# A minibinder against an Alistipes GH18 domain protein

A tyrosine in a surface loop is the landmark of this site, set among nonpolar side chains beside a strand available for backbone pairing. The target is a GH18 domain-containing protein from Alistipes sp. An66, possibly just one domain of it, and the binder has 65 residues. No binder here has been made or tested; all structures and binding effects are computed.

Target sequence: MITSCAKDAMEPQVDAAVVSTTRAYGDKTPKVMAYIEVNDTNPLNAMLYRMDGEPFIDIVTIFAANIRANGTEPQLWLNDNVTKILVPDAGSTTTGHYKYVQPIRQDGGKVLMTILGDHQRVGVANLTEANQEKFAEILAWAVEEYQLDGIDFDDVHI

Starting binder: LPENAKAKAYQKGEYLYVEIYDADDPDLIYETFKLEVELPDITVEVIYDDDGEMILKVTFNNKIL

Predicted starting complex, target first:
């Protein structure tokens, strides 16, 4: 059998060619960001996209929470669907972010929450400097509370 | 990767392919990703961050699973 006659050429050539077409996770470029409209889509769908068993999607963005200000103090507002994704039932460790955020992060992805302004002309740019600081504190609390990796301000800044 | 690229996703056989191609010459393919997934209905778009790095933005067209 002549299958062994090209051992040197086959082994280095095959290994190099096969390995060079597969990007290492973490060094992967471009980064892939899934923009998840949670009213329509389960964030865990991001984990279904595999490239040789490795995750294709690097960043999952939960769209969206709103900033609200009744002309006074800033508030973070979540609709029912965002609340379901982020806020566990009382005493639960299997709902909210335990169910929808932690698995993505354990798989190696990053999870962000998008902030939109109120359609009633209230947004981050409309806050006083003192209220901007209060809102930043609320967002820092939310990142920790909902087990997020960060906040997205409706721009792709990763 | 080039500054003016586009992306598309399409099903071919059993796989979902994501291609990055030149905006002025769509036959010039810079990179192809081959994905194992049952739900191939995504939209892809190229965007660039403040440092000029390419990011693929993915939108899922399917309902919640």
């Amino acid at each position: 059998m002549i299958t062994s006659c090209a051992k040197d050429a086959m082994e280095p050539q095959v290994d190099a060619a096969v390995v060079s077409t597969t990007r290492a996770y973490g060094d992967k470029t471009p980064k892939v960001m899934a923009y998840i409209e949670v009213n329509d889509t389960n964030p865990l769908n991001a984990m279904l996209y595999r490239m040789d068993g490795e995750p294709f999607i690097d960043i999952v963005t939960i769209f969206a929470a709103n900033i609200r200000a009744n002309g006074t103090e800033p508030q973070l507002w979540l609709n029912d669907n965002v609340t379901k994704i982020l806020v566990p039932d009382a005493g639960s460790t299997t709902t909210g972010h335990y169910k929808y955020v932690q698995p993505i992060r354990q798989d190696g992805g990053k999870v962000l929450m998008t902030i939109l302004g109120d359609h009633q002309r209230v947004g981050v740019a409309n806050l006083t400097e003192a209220n901007q600081e209060k809102f930043a504190e609320i967002l820092a609390w939310a990142v920790e509370e909902y087990q997020l990796d960060g906040i997205d301000f409706d721009d792709v800044h990763i | 990767l080039p500054e003016n690229a586009k992306a598309k996703a399409y099903q071919k056989g059993e796989y979902l392919y994501v291609e990055i191609y030149d905006a002025d010459d769509p036959d010039l393919i810079y990179e192809t990703f081959k994905l194992e997934v049952e739900l191939p209905d995504i939209t892809v778009e190229v965007i660039y961050d403040d440092d000029g790095e390419m990011i693929l933005k993915v939108t899922f067209n399917n309902k919640i699973l």

That tyrosine is target Y49, initially contacted by binder L16, L35, V37, I42 and F60. The binder's fifth strand pairs with target K31, M33 and Y35 through L56 and V58. Each variant is built on the working design, the best so far, and compared with it. All substitutions are in the binder.

## 1. Y15H/F33H/I64L

Binder Y15 has no steady target contact, F33 lies against target M51 and F56, and I64 shares a backbone hydrogen bond with target D40. The binder with Y15H/F33H/I64L is a far weaker predicted hit than the starting design, which stays.

No reliable pose emerges. A polar histidine may suit that greasy patch poorly, but the three effects cannot be separated.

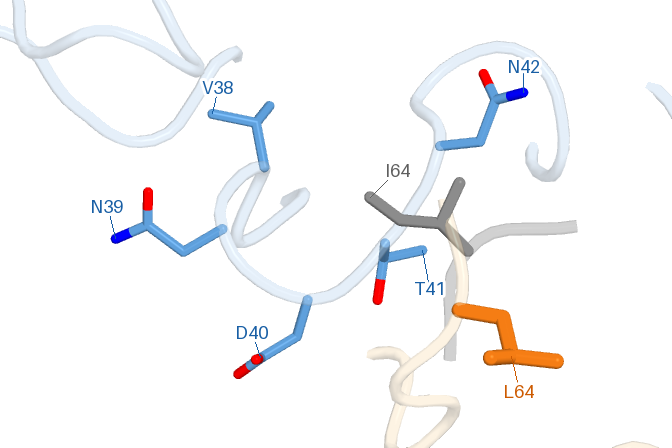
I64L near target D40, T41 and N42, with the old side chain gray, the new one orange and target residues blue. These views use one predicted model apiece and draw its polar contacts as dashes; the text follows the consensus of the predictions, so the two can differ.

## 2. L28D/E36D/I42L

Binder L28 makes no steady contact, and I42 touches target Y49. Binder E36 forms a backbone hydrogen bond with target R50, close to the like charge of target D52. The L28D/E36D/I42L variant is predicted to engage the target more strongly and becomes the working design.

Binder D36 and L42 keep the bond and the tyrosine contact, while D28 stays unengaged. Binder F33 gains target P30 and I64 gains target L48, though some packing elsewhere is lost. The shorter acid may fit better beside target D52, but no substitution is isolated.

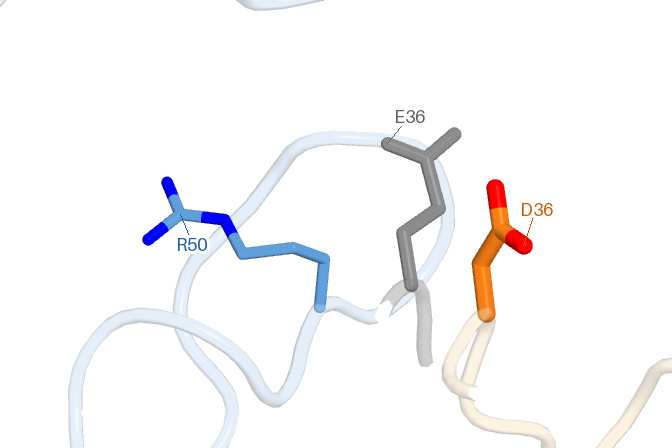
E36D beside target R50.

## 3. F33H/V44I/E53N

Binder F33 now covers target P30, M51 and F56; binder V44 and E53 have no steady partners. Set against the working design, F33H/V44I/E53N is far inferior in predicted binding and is dropped.

The model finds no dependable placement. Only F33H changes a contacting side chain, making it a suspect, though the others could affect the binder's fold.

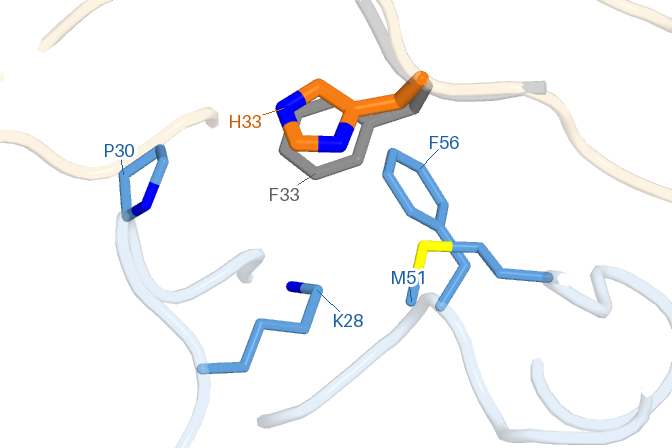
F33H, overlaid on the earlier pose, with target P30, M51 and F56.

## 4. F33H/D51N/M54I

Besides binder F33 on its nonpolar patch, this variant changes D51, which has no steady contact, and M54, which touches target P30. Summary for F33H/D51N/M54I: a neutral change in predicted binding, so the working design stays.

The pose shifts. Binder H33 leaves the interface, N51 remains free and I54 keeps target P30, while binder V37 picks up target M51 and F56. Histidine at 33 is therefore tolerable in some combinations, perhaps because other nonpolar residues take over the patch.

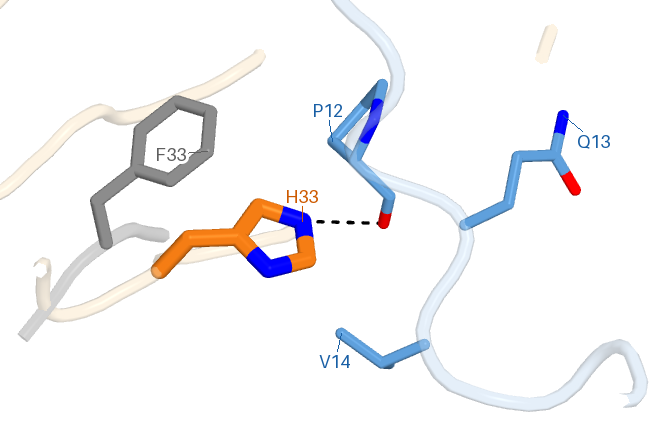
F33H, with the old binder overlaid on the new pose, near target P12, Q13 and V14.

## 5. L16M/V18L/F60T/L65N

Binder L16 touches target Y49, V18 touches target F56, and L65 touches target N42 and L44. Binder F60 nestles among target A34, I36, T41, N45, A46 and Y49. The binder with L16M/V18L/F60T/L65N is a weaker predicted hit and is set aside.

Binder M16 and L18 keep their partners, but N65 only grazes target N42. Binder T60 hydrogen-bonds to target T41 and Y49 in place of the ring's broad packing. Those bonds probably cannot repay the lost nonpolar burial.

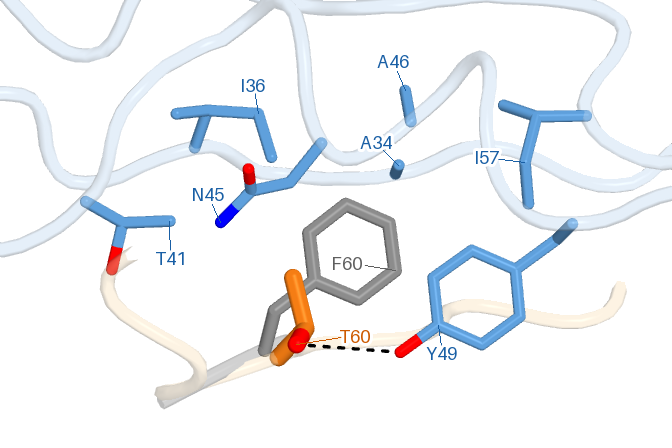
F60T among target A34, I36, T41, N45, A46 and Y49.

## 6. V18R/V58A/T59I

Binder V18 contacts target F56, and T59 brushes target Y35. Binder V58 pairs with the target strand while resting against target V32, A34 and I57. The V18R/V58A/T59I variant is predicted to engage the target far less strongly and is discarded.

No trustworthy pose is found. Arginine brings charge to a nonpolar contact and alanine removes bulk from the paired strand; either could be responsible.

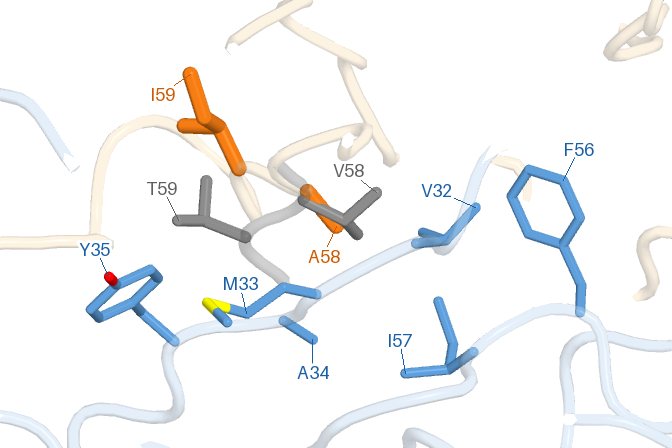
V58A and T59I by target V32, M33, A34 and Y35.

## 7. E19D/V37E/M54I

Binder E19 has no steady contact, V37 touches target Y49, and M54 touches target P30. Set against the working design, E19D/V37E/M54I is superior in predicted binding and replaces it.

Binder I54 keeps the proline, while D19 and E37 have no steady partners. Binder L39 now leans on target Y49, P40 hydrogen-bonds to it through the backbone, and D36 takes over target M51 from binder L35. An outward-facing glutamate may let this loop settle better, though the credit belongs to the set.

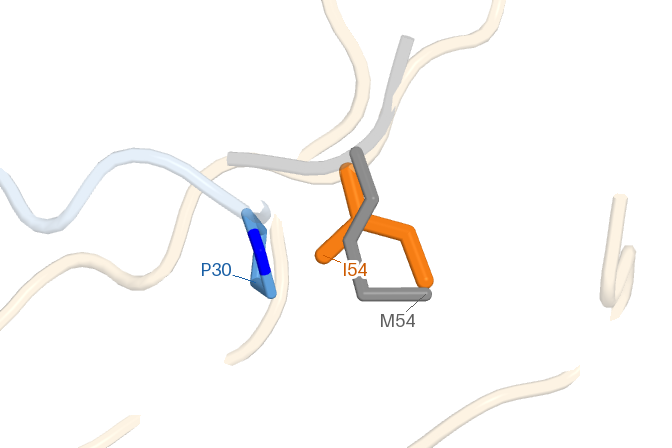
M54I against target P30.

## 8. P40V/I54V/L56F

Binder P40 makes its backbone bond to target Y49, and I54 touches target P30. Binder L56 contacts target P30 and V32 and pairs with target K31 and M33. Summary for P40V/I54V/L56F: a large predicted setback, not carried forward.

The complex cannot be modelled with confidence. All three replacements are nonpolar, so shape may matter: phenylalanine could crowd the strand, or losing proline could loosen the loop.

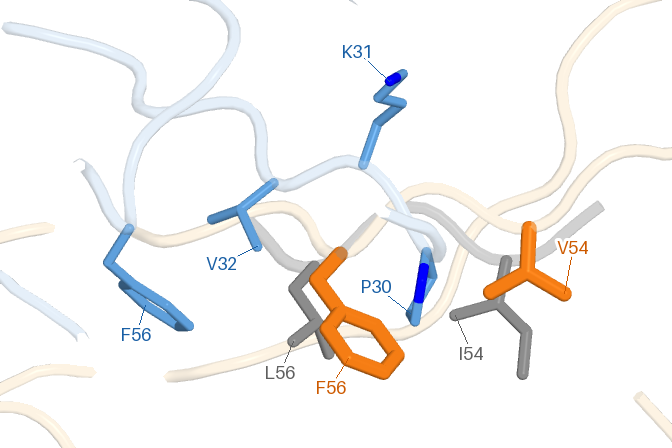
L56F and I54V by target P30, K31, V32 and F56.

## 9. E31D/L35E/F60V

Binder E31 skims target T29 and P30, L35 lies against target Y49, R50 and F56, and F60 fills its pocket. The binder with E31D/L35E/F60V is a far weaker predicted hit and is dropped.

Its placement is uncertain. Glutamate puts charge against aromatic rings and valine probably underfills the pocket, so two nonpolar contacts are at risk together.

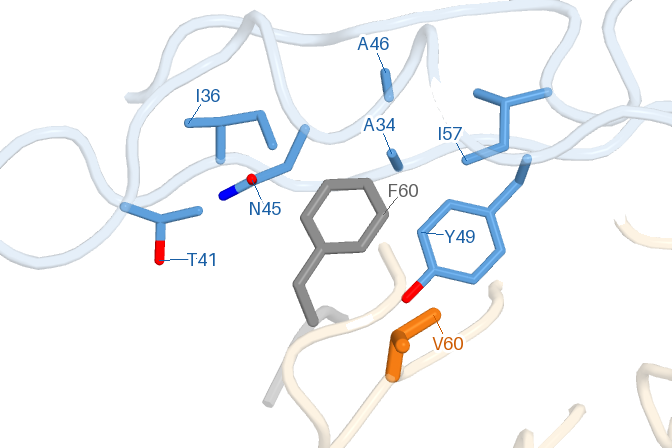
F60V, overlaid on the earlier pose, among target A34, I36, A46 and Y49.

## 10. F33Y/D36N/D41Y

Binder F33 spans target P30, M51 and F56, and D41 grazes target Y49. Binder D36 holds target R50 and M51 and hydrogen-bonds to the backbone of target D52 and G53, despite the nearby like charge. The F33Y/D36N/D41Y variant is predicted to engage the target far less strongly and is not kept.

Binder N36 retains target R50 but loses M51 and the bonds to D52 and G53. Binder Y33 loses target P30, and Y41 still only grazes target Y49. A carboxylate probably accepts those backbone hydrogen bonds better than an amide, although the tyrosines may share the blame.

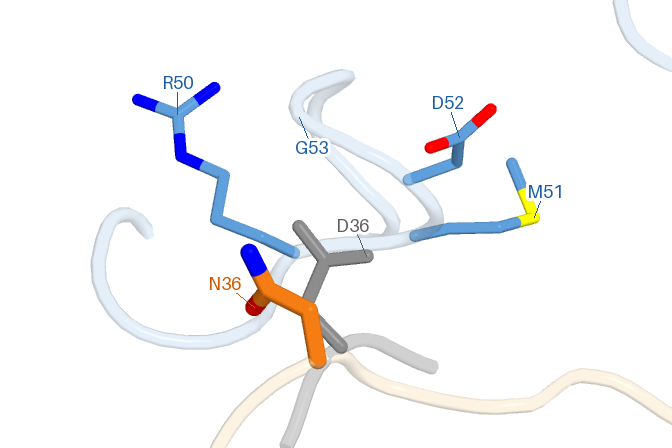
D36N beside target R50, M51, D52 and G53.

## 11. A9S/K34V/V44I/N62A

Binder A9 and V44 have no steady contacts, K34 brushes target M51, and N62 brushes target D40 and T41. Set against the working design, A9S/K34V/V44I/N62A is superior in predicted binding and is adopted.

Binder V34 still brushes target M51, the other new residues have no steady partners, and binder V58 loses target I57. The contacts do not explain the gain. Valine and isoleucine favor strands, so the binder's own sheet may benefit.

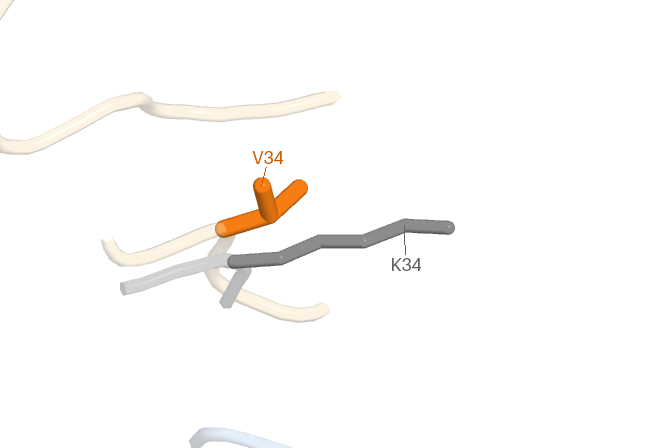
K34V, with no target residue close enough to draw.

## 12. E31F/K57W/V58G/T59P

Binder E31 has no steady partner, K57 and T59 touch target Y35 (the latter lightly), and V58 pairs with the target strand over V32 and A34. Summary for E31F/K57W/V58G/T59P: a large predicted setback, and the working design stands.

No credible pose results. Glycine is flexible and proline lacks a backbone hydrogen-bond donor, so together they plausibly disrupt the pairing strand.

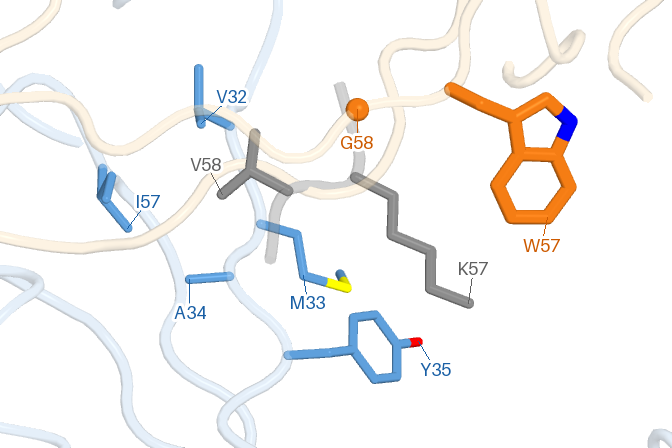
V58G and K57W, overlaid on the earlier pose, along target V32, M33, A34 and Y35.

## 13. L42M/I55Q/F60N

Binder L42 contacts target Y49, I55 contacts target M33, and F60 occupies its pocket. The binder with L42M/I55Q/F60N is a weaker predicted hit and is set aside.

Binder M42 keeps target Y49 and adds F56. However, binder Q55 only skims target P30 and K31, and N60 gives up the pocket, merely brushing target Y35. The packing lost to these amides probably outweighs the methionine's extra reach.

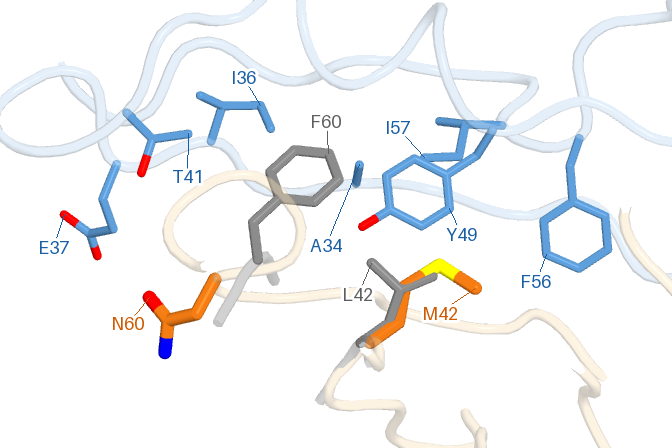
F60N and L42M with target A34, I36, Y49 and F56.

## 14. L39K/K57L/T59Y/F60N

Binder L39 rests on target L48 and Y49, K57 and more lightly T59 meet target Y35, and F60 sits in the pocket. The L39K/K57L/T59Y/F60N variant is predicted to engage the target far less strongly and is discarded.

The pose is unresolved. F60N allowed a pose in variant 13, so its companions likely matter, perhaps especially lysine at a nonpolar contact.

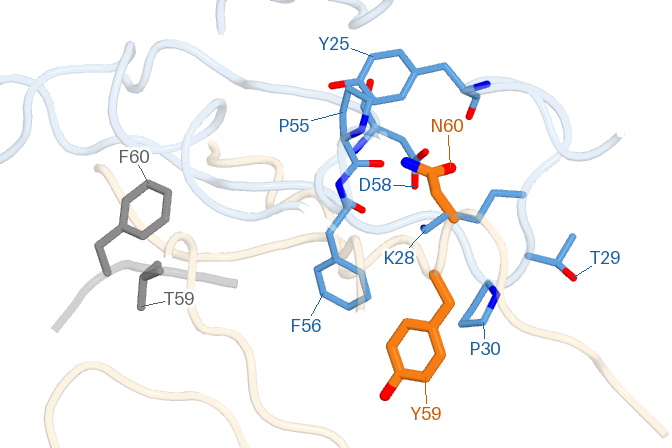
F60N and T59Y, overlaid on the earlier pose, with target Y25, K28, P30 and F56.

## 15. I20V/I54T/L56R

Binder I20 grazes target P30, I54 presses against it, and L56 covers target P30 and V32 from the paired strand. Set against the working design, I20V/I54T/L56R is far inferior in predicted binding and is dropped.

The binder adopts a different pose, with none of the new residues in steady contact. Polar and charged side chains probably cannot sustain the nonpolar cluster around target P30.

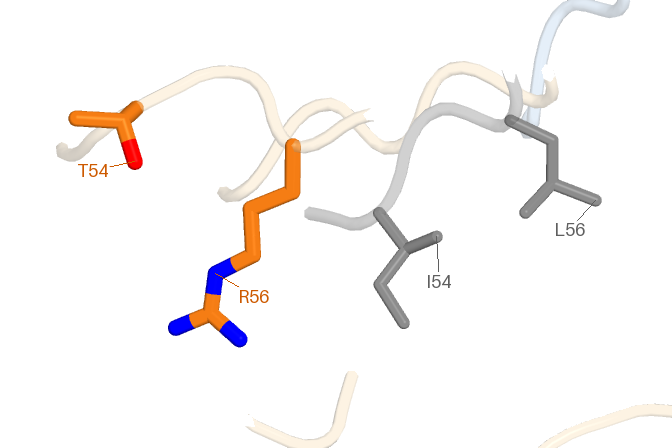
L56R and I54T, with the old binder overlaid on the new pose and no target residue close enough to draw.

## 16. F33W/L56D/F60H

Binder F33 covers target P30, M51 and F56, L56 lies on target P30 and V32, and F60 fills the pocket. Summary for F33W/L56D/F60H: a large predicted setback, leaving the working design unchanged.

No pose is convincing. Aspartate and histidine add polarity at nonpolar contacts, and tryptophan may be too bulky, but their effects are confounded.

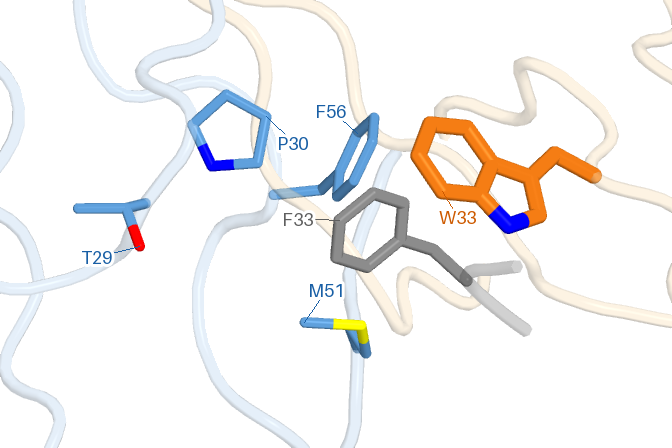
F33W, overlaid on the earlier pose, by target T29, P30, M51 and F56.

## What the target wants

The best design is variant 11, which also carries the substitutions of variants 2 and 7. Its predicted binding is far better than the start's, and its interface is modelled with confidence.

Final binder: LPENAKAKSYQKGEYLYVDIYDADDPDDIYETFVLDEELPDLTIEVIYDDDGEIILKVTFNAKIL

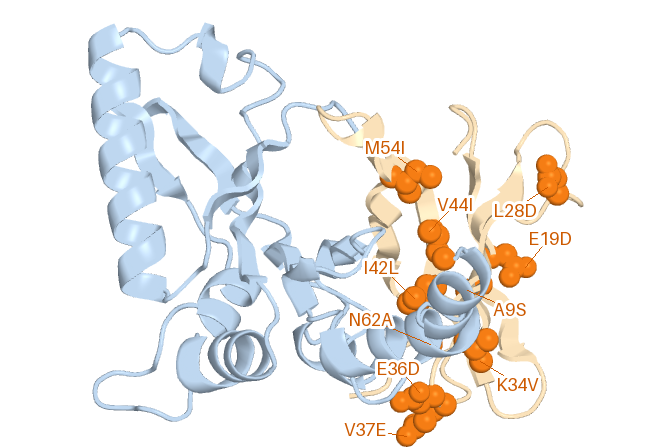
The final complex, with the target pale blue, the binder pale orange and side chains that differ from the start as orange spheres.

The predictions favor an intact binder strand paired with target K31, M33 and Y35, carrying aliphatic L56 and V58, and followed by F60 in the pocket between target A34, I36, A46 and Y49. Every variant replacing one of these three fares worse, though always alongside other substitutions.

They also favor nonpolar cover: binder L16, L35, L39 and L42 around target Y49, V18 and F33 on target F56, I54 on target P30, and I64 and L65 on target L48. Binder F33 appears replaceable only with a shift in pose. At binder position 36, aspartate is favored for its hydrogen bonds to the target's R50–G53 loop.

The predictions argue against charge on the nonpolar patches, small or polar residues at binder position 60, and glycine or proline in the pairing strand.